User: The target is the ribosomal silencing factor RsfS, from Eubacteriales.

Target sequence: MVDKKILDLATQIAGILEEKKAQDVRIFRVADRTVIADYFVIATGTSSTHVKALTDEVEFKLGEEGKYPTHSEGYDHAGWIVLDYDSILVHVFQKDSREFFKLEKLWADAEEIKSHMDAKKEGNGK

Starting minibinder: MKSPKEEFEEYRKRKIKEAEEALAKAEPSEETERMRKIAEMAKNAKDPKVAAILLLDLEKWLEKQ

Folding the sequences together gives this model.
């Protein structure tokens, strides 16, 4: 179904971020809480340079599949970069910015998806 | 007649003004300093979705004032 495809994409994005050593990568299902998106993918980079590299990699990998953000914001400052993939917002923060903005607290009641962690543990199983 | 986009922008401006007025009366604290930054970012955000996220935080703070 359409939601499964969106969840698979969010999980793919989380995997890209984890492979590039993003910290504390989390996925929240927000479809029943807001009209903004269906999922938030949230991650932390260790520096402004790392935050930029993380978002560049997401854009590169998804671009290879013909998927592009309809909007992006925050790249130059790199405290909080948002990639808007319509049904998914990708949020990459520096650590201090993540603690400052507290997005997870705003959606504390939202379902957290943890399947990307289980899939990564399984490795290359097919 | 106002579009949904124009209605959101009027709401955005109104809420930011309300927050700025409440902040001018509030005692300095870590929370009020955070709310000032949130209000400034909500004012300047280019993506309406980013603005909407920040406005939600401001609204929750305002309900407590």
């Amino acid at each position: 179904m359409v939601d499964k495809k969106i969840l698979d994409l969010a999980t793919q994005i989380a995997g890209i971020l984890e492979e590039k050593k993003a910290q504390d990568v989390r996925i929240f299902r927000v479809a029943d809480r807001t009209v903004i998106a269906d999922y938030f993918v949230i991650a932390t980079g260790t520096s402004s340079t790392h935050v930029k590299a993380l978002t560049d990699e997401v854009e590169f990998k998804l671009g290879e599949e013909g998927k592009y953000p309809t909007h992006s914001e925050g790249y130059d400052h790199a405290g909080w970069i948002v990639l808007d993939y319509d049904s998914i917002l990708v949020h990459v923060f520096q650590k201090d910015s993540r603690e400052f903005f507290k997005l997870e607290k705003l959606w504390a009641d939202a379902e957290e998806i943890k399947s990307h962690m289980d899939a990564k543990k399984e490795g290359n199983g097919k | 007649m106002k579009s949904p986009k124009e209605e959101f922008e009027e709401y955005r401006k109104r809420k930011i003004k309300e927050a700025e007025e409440a902040l001018a009366k509030a005692e300095p604290s870590e929370e009020t300093e955070r709310m000032r930054k949130i209000a400034e970012m909500a004012k300047n955000a280019k993506d309406p979705k980013v603005a909407a996220i920040l406005l939600l935080d401001l609204e929750k703070w305002l309900e407590k004032q």

Model: All structures and binding outcomes here come from computation, not from measurement.

User: What does Ala45Ser do in the binder's loop, where alanine grazes the target's Glu73?

Model: It is predicted to destabilize the complex. Serine hydrogen-bonds to Glu73, but the binder's Asp47 now lies near that like charge, and its Ile53 loses the target's Trp107. These costs may outweigh the bond.

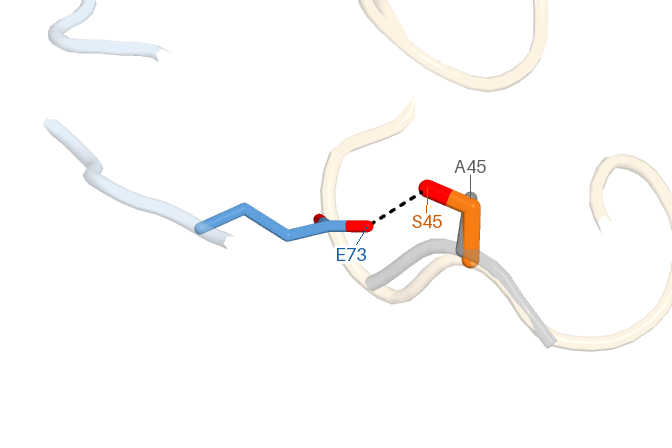
Ala45Ser beside Glu73, with the old side chain gray, the new one orange and target residues blue. Dashes in these pictures mark polar contacts in a single prediction; only those that persist from model to model count as bonds in the text.

User: What about Lys37Arg in helix 2, with Val50Ile and Ile53Thr in helix 3? Lys37 touches the target's Phe100, Val50 its Trp80 and Val82, and Ile53 its Phe40, Leu103 and Trp107.

Model: Together they are predicted to stabilize the complex, and this variant becomes the template for further swaps. Arg37 adds Phe101, Ile50 trades Trp80 for Glu73, and Thr53 keeps only Phe40. Arginine's flat tip may suit the aromatic rings, though the swaps share the credit.

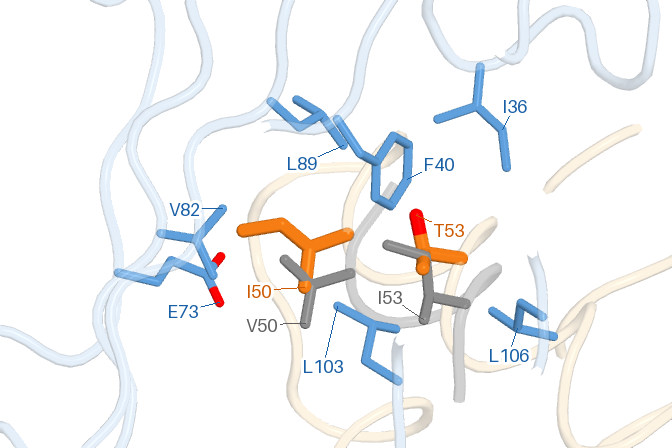
Ile53Thr and Val50Ile with the target's Phe40, Glu73 and Val82.

User: And Leu56Arg, Asp57Asn and Lys60Arg? All three original residues rest on the target's Leu106, and Leu56 also meets Trp107.

Model: The prediction is strong destabilization. The partners stay the same, so contacts don't explain it, though added positive charge may suit this hydrophobic patch poorly.

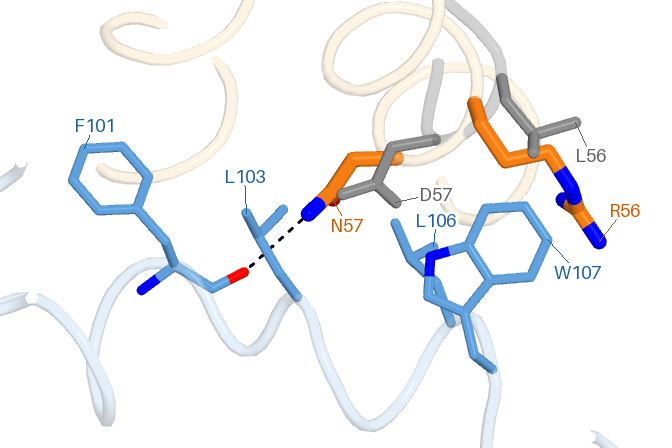
Leu56Arg and Asp57Asn near the target's Leu106 and Trp107.

User: Suppose we make Asp47Asn and Lys49Asp. The binder's Asp47 touches the target's His71, Glu73 and Asp84, while Lys49 lies against Ile36 and Leu89 and forms salt bridges with Asp84 and Asp86.

Model: This pair is predicted to destabilize the complex severely, leaving no reliable placement for the binder. Putting a negative charge beside two target aspartates is the likeliest cause, although Asn47 may contribute.

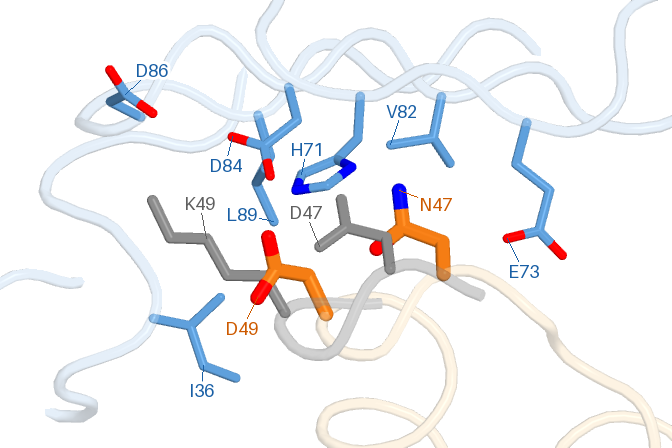
Lys49Asp and Asp47Asn with the target's His71, Asp84 and Asp86.

User: How does Leu56Phe fare alone, given leucine's contacts with the target's Leu106 and Trp107?

Model: A large destabilization is predicted. Phenylalanine reaches the same two residues, so the cause is unclear. Its rigid ring may fit less well than leucine.

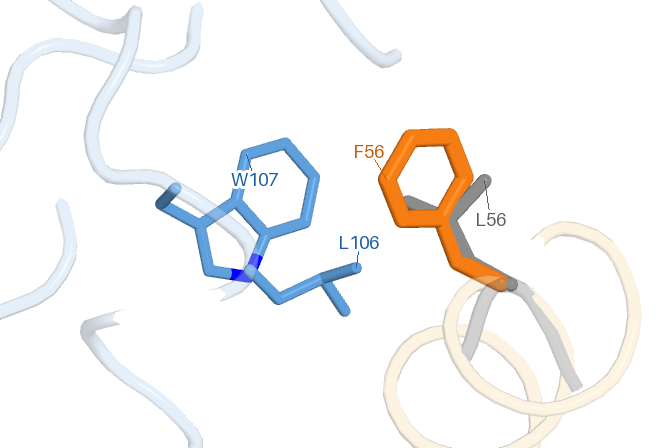
Leu56Phe beside the target's Leu106 and Trp107.

User: What of Met41Phe with Asp57Pro? Met41, in helix 2, lies on the target's Trp80 and Phe101, and Asp57 on Leu106.

Model: They are predicted to destabilize the complex greatly. Phe41 adds Tyr75 and Pro57 keeps Leu106, but the binder's Arg34 loses its hydrogen bond to the Phe101 backbone. Proline lacks a backbone NH and may distort helix 3, though the ring could also be responsible.

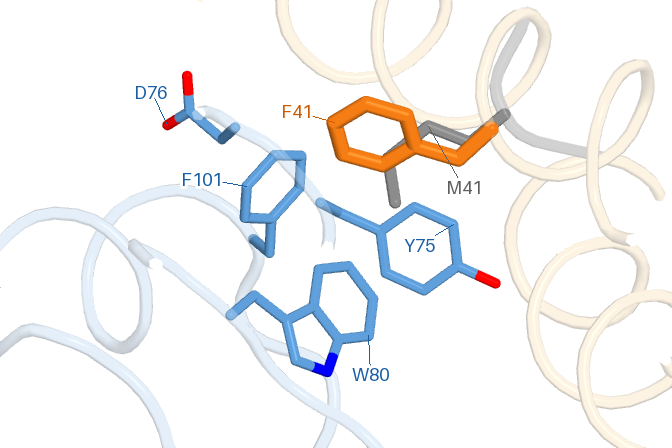
Met41Phe among the target's Tyr75, Trp80 and Phe101.

User: Consider Lys49Arg and Asp57Met. Lys49 pairs with the target's Asp84 and Asp86, and Asp57 touches Leu106.

Model: The complex is predicted to be stabilized, making this the new template. Arg49 keeps both salt bridges and adds a hydrogen bond to the Ile36 backbone, while Met57 covers Leu103 as well as Leu106. Arginine offers more hydrogen-bond donors, and methionine removes a charge from an oily surface, so either could help.

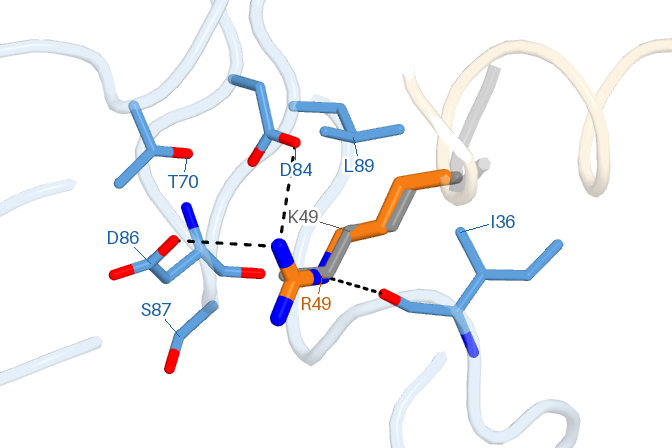
Lys49Arg with the target's Ile36, Asp84 and Asp86.

User: What if Thr53Ile restores the starting residue? Threonine touches only the target's Phe40.

Model: That swap is predicted to destabilize the complex sharply. Isoleucine adds Ile36 and Leu89, while the binder's Asp47 loses contact with the target's Asp84. The extra bulk may shift helix 3, so more contacts need not mean a better fit.

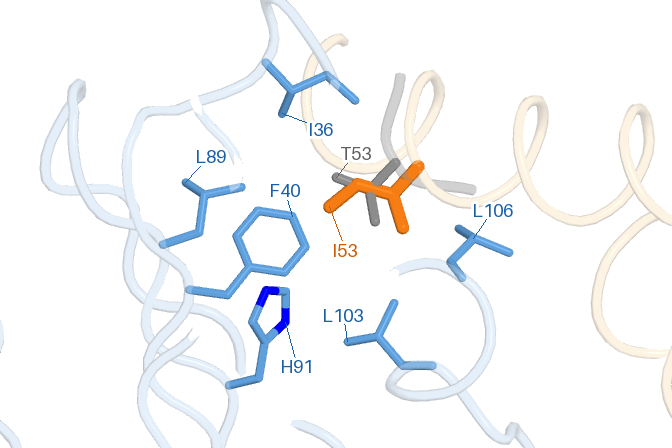
Thr53Ile near the target's Ile36, Phe40 and Leu89.

User: How about Glu33Gly, Met41Ile and Lys60Ile? Glu33 skims the target's Phe100, Met41 sits on Trp80 and Phe101, and Lys60 hydrogen-bonds to the Lys105 backbone.

Model: Predicted stability drops steeply. Ile41 adds Tyr75, Gly33 still skims Phe100, and Ile60 merely brushes Leu106. Lys60's hydrogen bond disappears, as does the one from the binder's Arg34 to Phe100. Those losses may matter, and glycine may loosen helix 2.

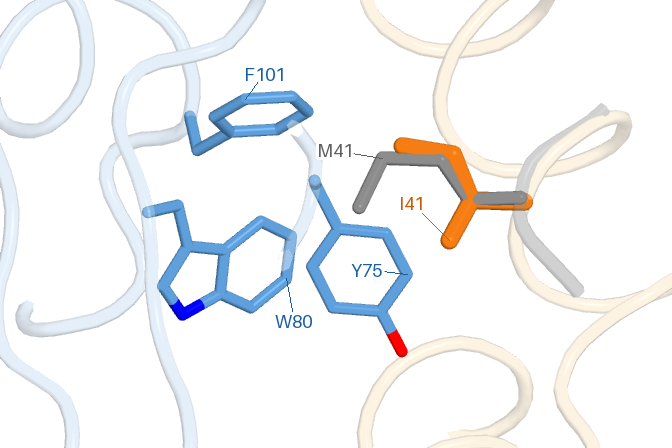
Met41Ile with the target's Tyr75, Trp80 and Phe101.

User: And Glu33Arg with Met57Leu? Glu33 has that faint contact with the target's Phe100, and Met57 covers Leu103 and Leu106.

Model: Marked destabilization is predicted. Both new residues keep the old partners, which leaves the result unexplained. The charge reversal or leucine's branched shape could be responsible.

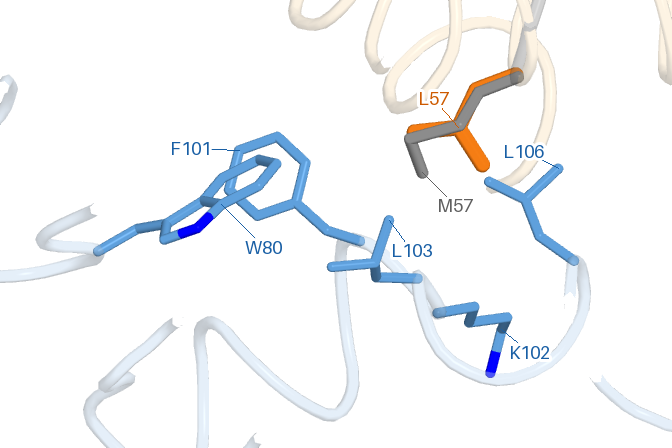
Met57Leu beside the target's Leu103 and Leu106.

User: What happens with Arg34Ala? This helix 2 arginine lies along the target's Phe100, Phe101 and the like-charged Lys102, and hydrogen-bonds to the Phe100 backbone.

Model: On its own it is predicted to destabilize the complex drastically, and the binder's position becomes uncertain. Alanine can supply neither the long packing surface nor the side-chain hydrogen bond, which suggests Arg34 is an anchor.

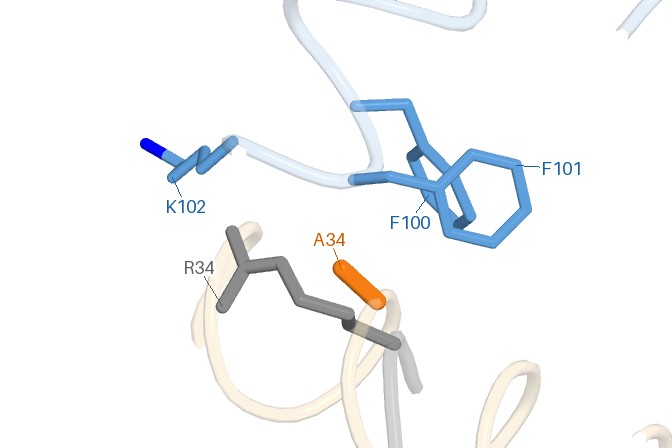
Arg34Ala near the target's Phe100, Phe101 and Lys102.

User: Take Ile38Leu and Met57Phe. Ile38 contacts the target's Phe101, and Met57 its Leu103 and Leu106.

Model: The pair is predicted to be highly destabilizing, with no trustworthy arrangement to inspect. Both positions stay hydrophobic, so shape is a plausible problem at either one.

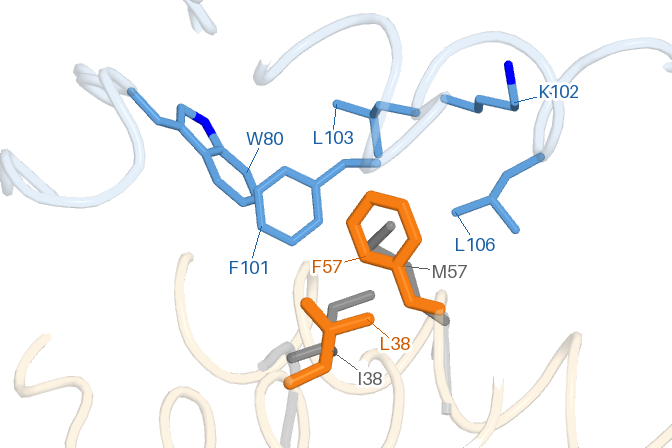
Met57Phe and Ile38Leu with the target's Phe101, Leu103 and Leu106.

User: What do Ala45Lys, Arg49His and Thr53Leu do? Ala45 grazes the target's Glu73, Arg49 bridges Asp84 and Asp86, and Thr53 meets Phe40.

Model: They are predicted to destabilize the complex heavily, and no dependable binding mode emerges. Histidine is shorter and mostly neutral, so it probably cannot sustain the salt bridges. Leucine may also crowd position 53.

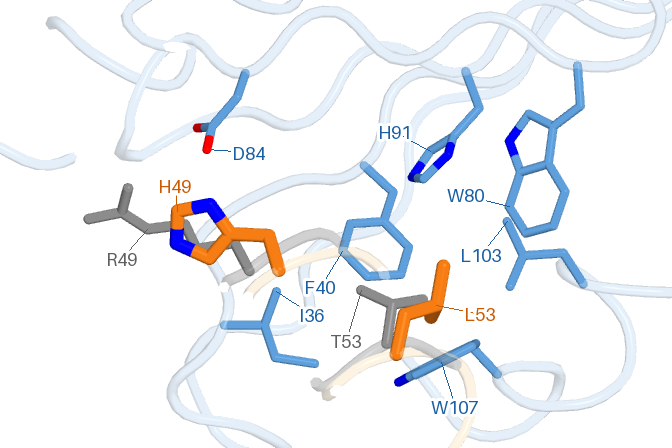
Arg49His and Thr53Leu near the target's Ile36, Phe40 and Asp84.

User: And Arg34Ala, Arg37Ala and Ala45Ser together? Both arginines lie on the target's Phe100 and Phe101, with Ala45 at the edge of Glu73.

Model: Major destabilization is predicted, and the docking is unresolved. Arg34Ala does this alone, so the variant says little about Arg37.

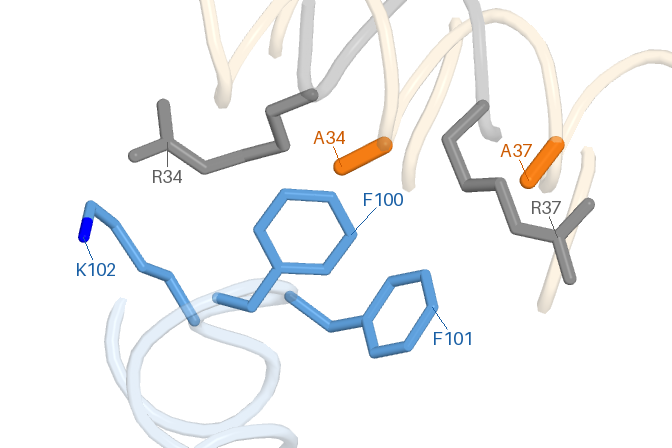
Arg34Ala and Arg37Ala by the target's Phe100, Phe101 and Lys102.

User: How do Arg37Ser, Ile38Val and Leu56Ile fare? Arg37 touches the target's Phe100 and Phe101, Ile38 its Phe101, and Leu56 its Leu106.

Model: This variant is predicted to destabilize the complex. Those partners remain, and Ile56 adds Ile36. The smaller serine and valine may cover the rings less fully, and all three new residues favor helices less.

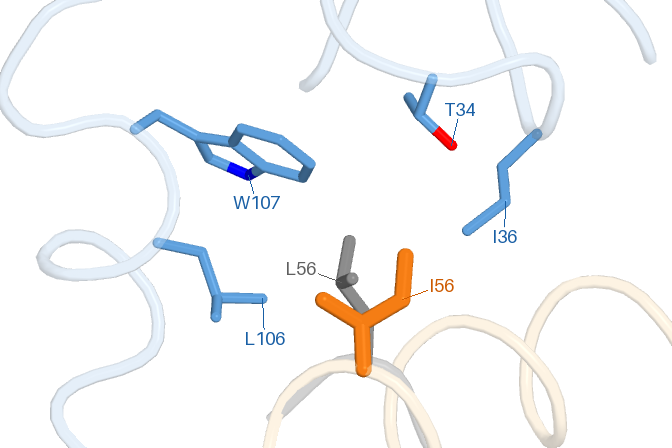
Leu56Ile with the target's Ile36 and Leu106.

User: What about Ile50Leu, where isoleucine sits against the target's Glu73 and Val82?

Model: It is predicted to stabilize the complex and joins the template. Leucine keeps both partners, and the binder's Pro48 now reaches the target's His71. Branching farther from the backbone may let helix 3 settle more snugly.

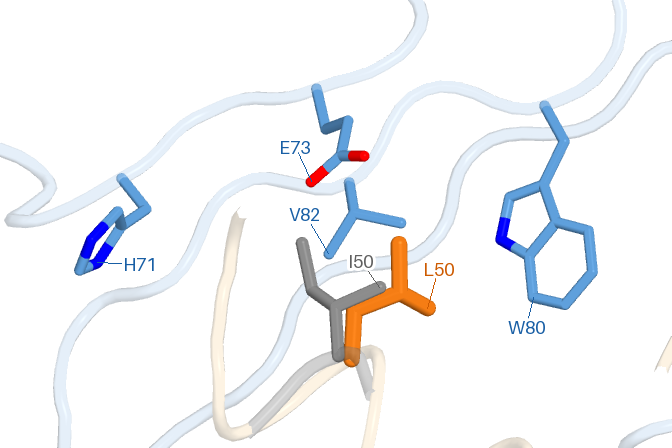
Ile50Leu near the target's His71, Glu73 and Val82.

User: Which design comes out best, and what does this target want?

Model: The best is that last template, carrying Lys37Arg, Lys49Arg, Val50Leu, Ile53Thr and Asp57Met. Its modelled interface is confident, and it is predicted to stabilize the complex greatly relative to the start.

Final sequence: MKSPKEEFEEYRKRKIKEAEEALAKAEPSEETERMRRIAEMAKNAKDPRLAATLLLMLEKWLEKQ

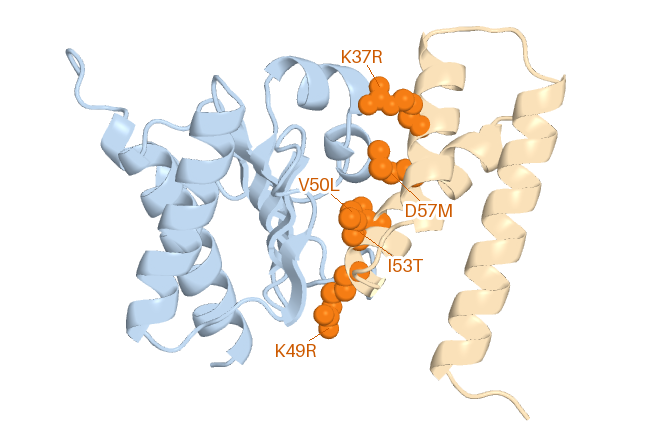
The final complex, with the target pale blue, the binder pale orange and side chains that differ from the start as orange spheres.

The predictions favor two arginines as anchors: binder Arg34 along the target's Phe100 and Phe101, and Arg49 against its Asp84 and Asp86. Binder Arg37, Ile38 and Met41 also cover Phe101, while loop residues 46 and 47 make backbone hydrogen bonds to the target's Glu73.

In helix 3, they favor leucine at 50 against the target's Val82, a small threonine at 53 against Phe40, and leucine at 56 and flexible methionine at 57 over Leu106. Single swaps support the choices at 34, 50, 53 and 56, whereas the evidence at 37, 38, 41, 49 and 57 comes from combined swaps.

They argue against trimming Arg34, serine at 45, isoleucine at 53 and a ring at 56. With less certainty, they also disfavor losing the positive charge at 49 or putting proline or glycine within the helices. Throughout, side-chain shape appears to matter more than touching additional target residues.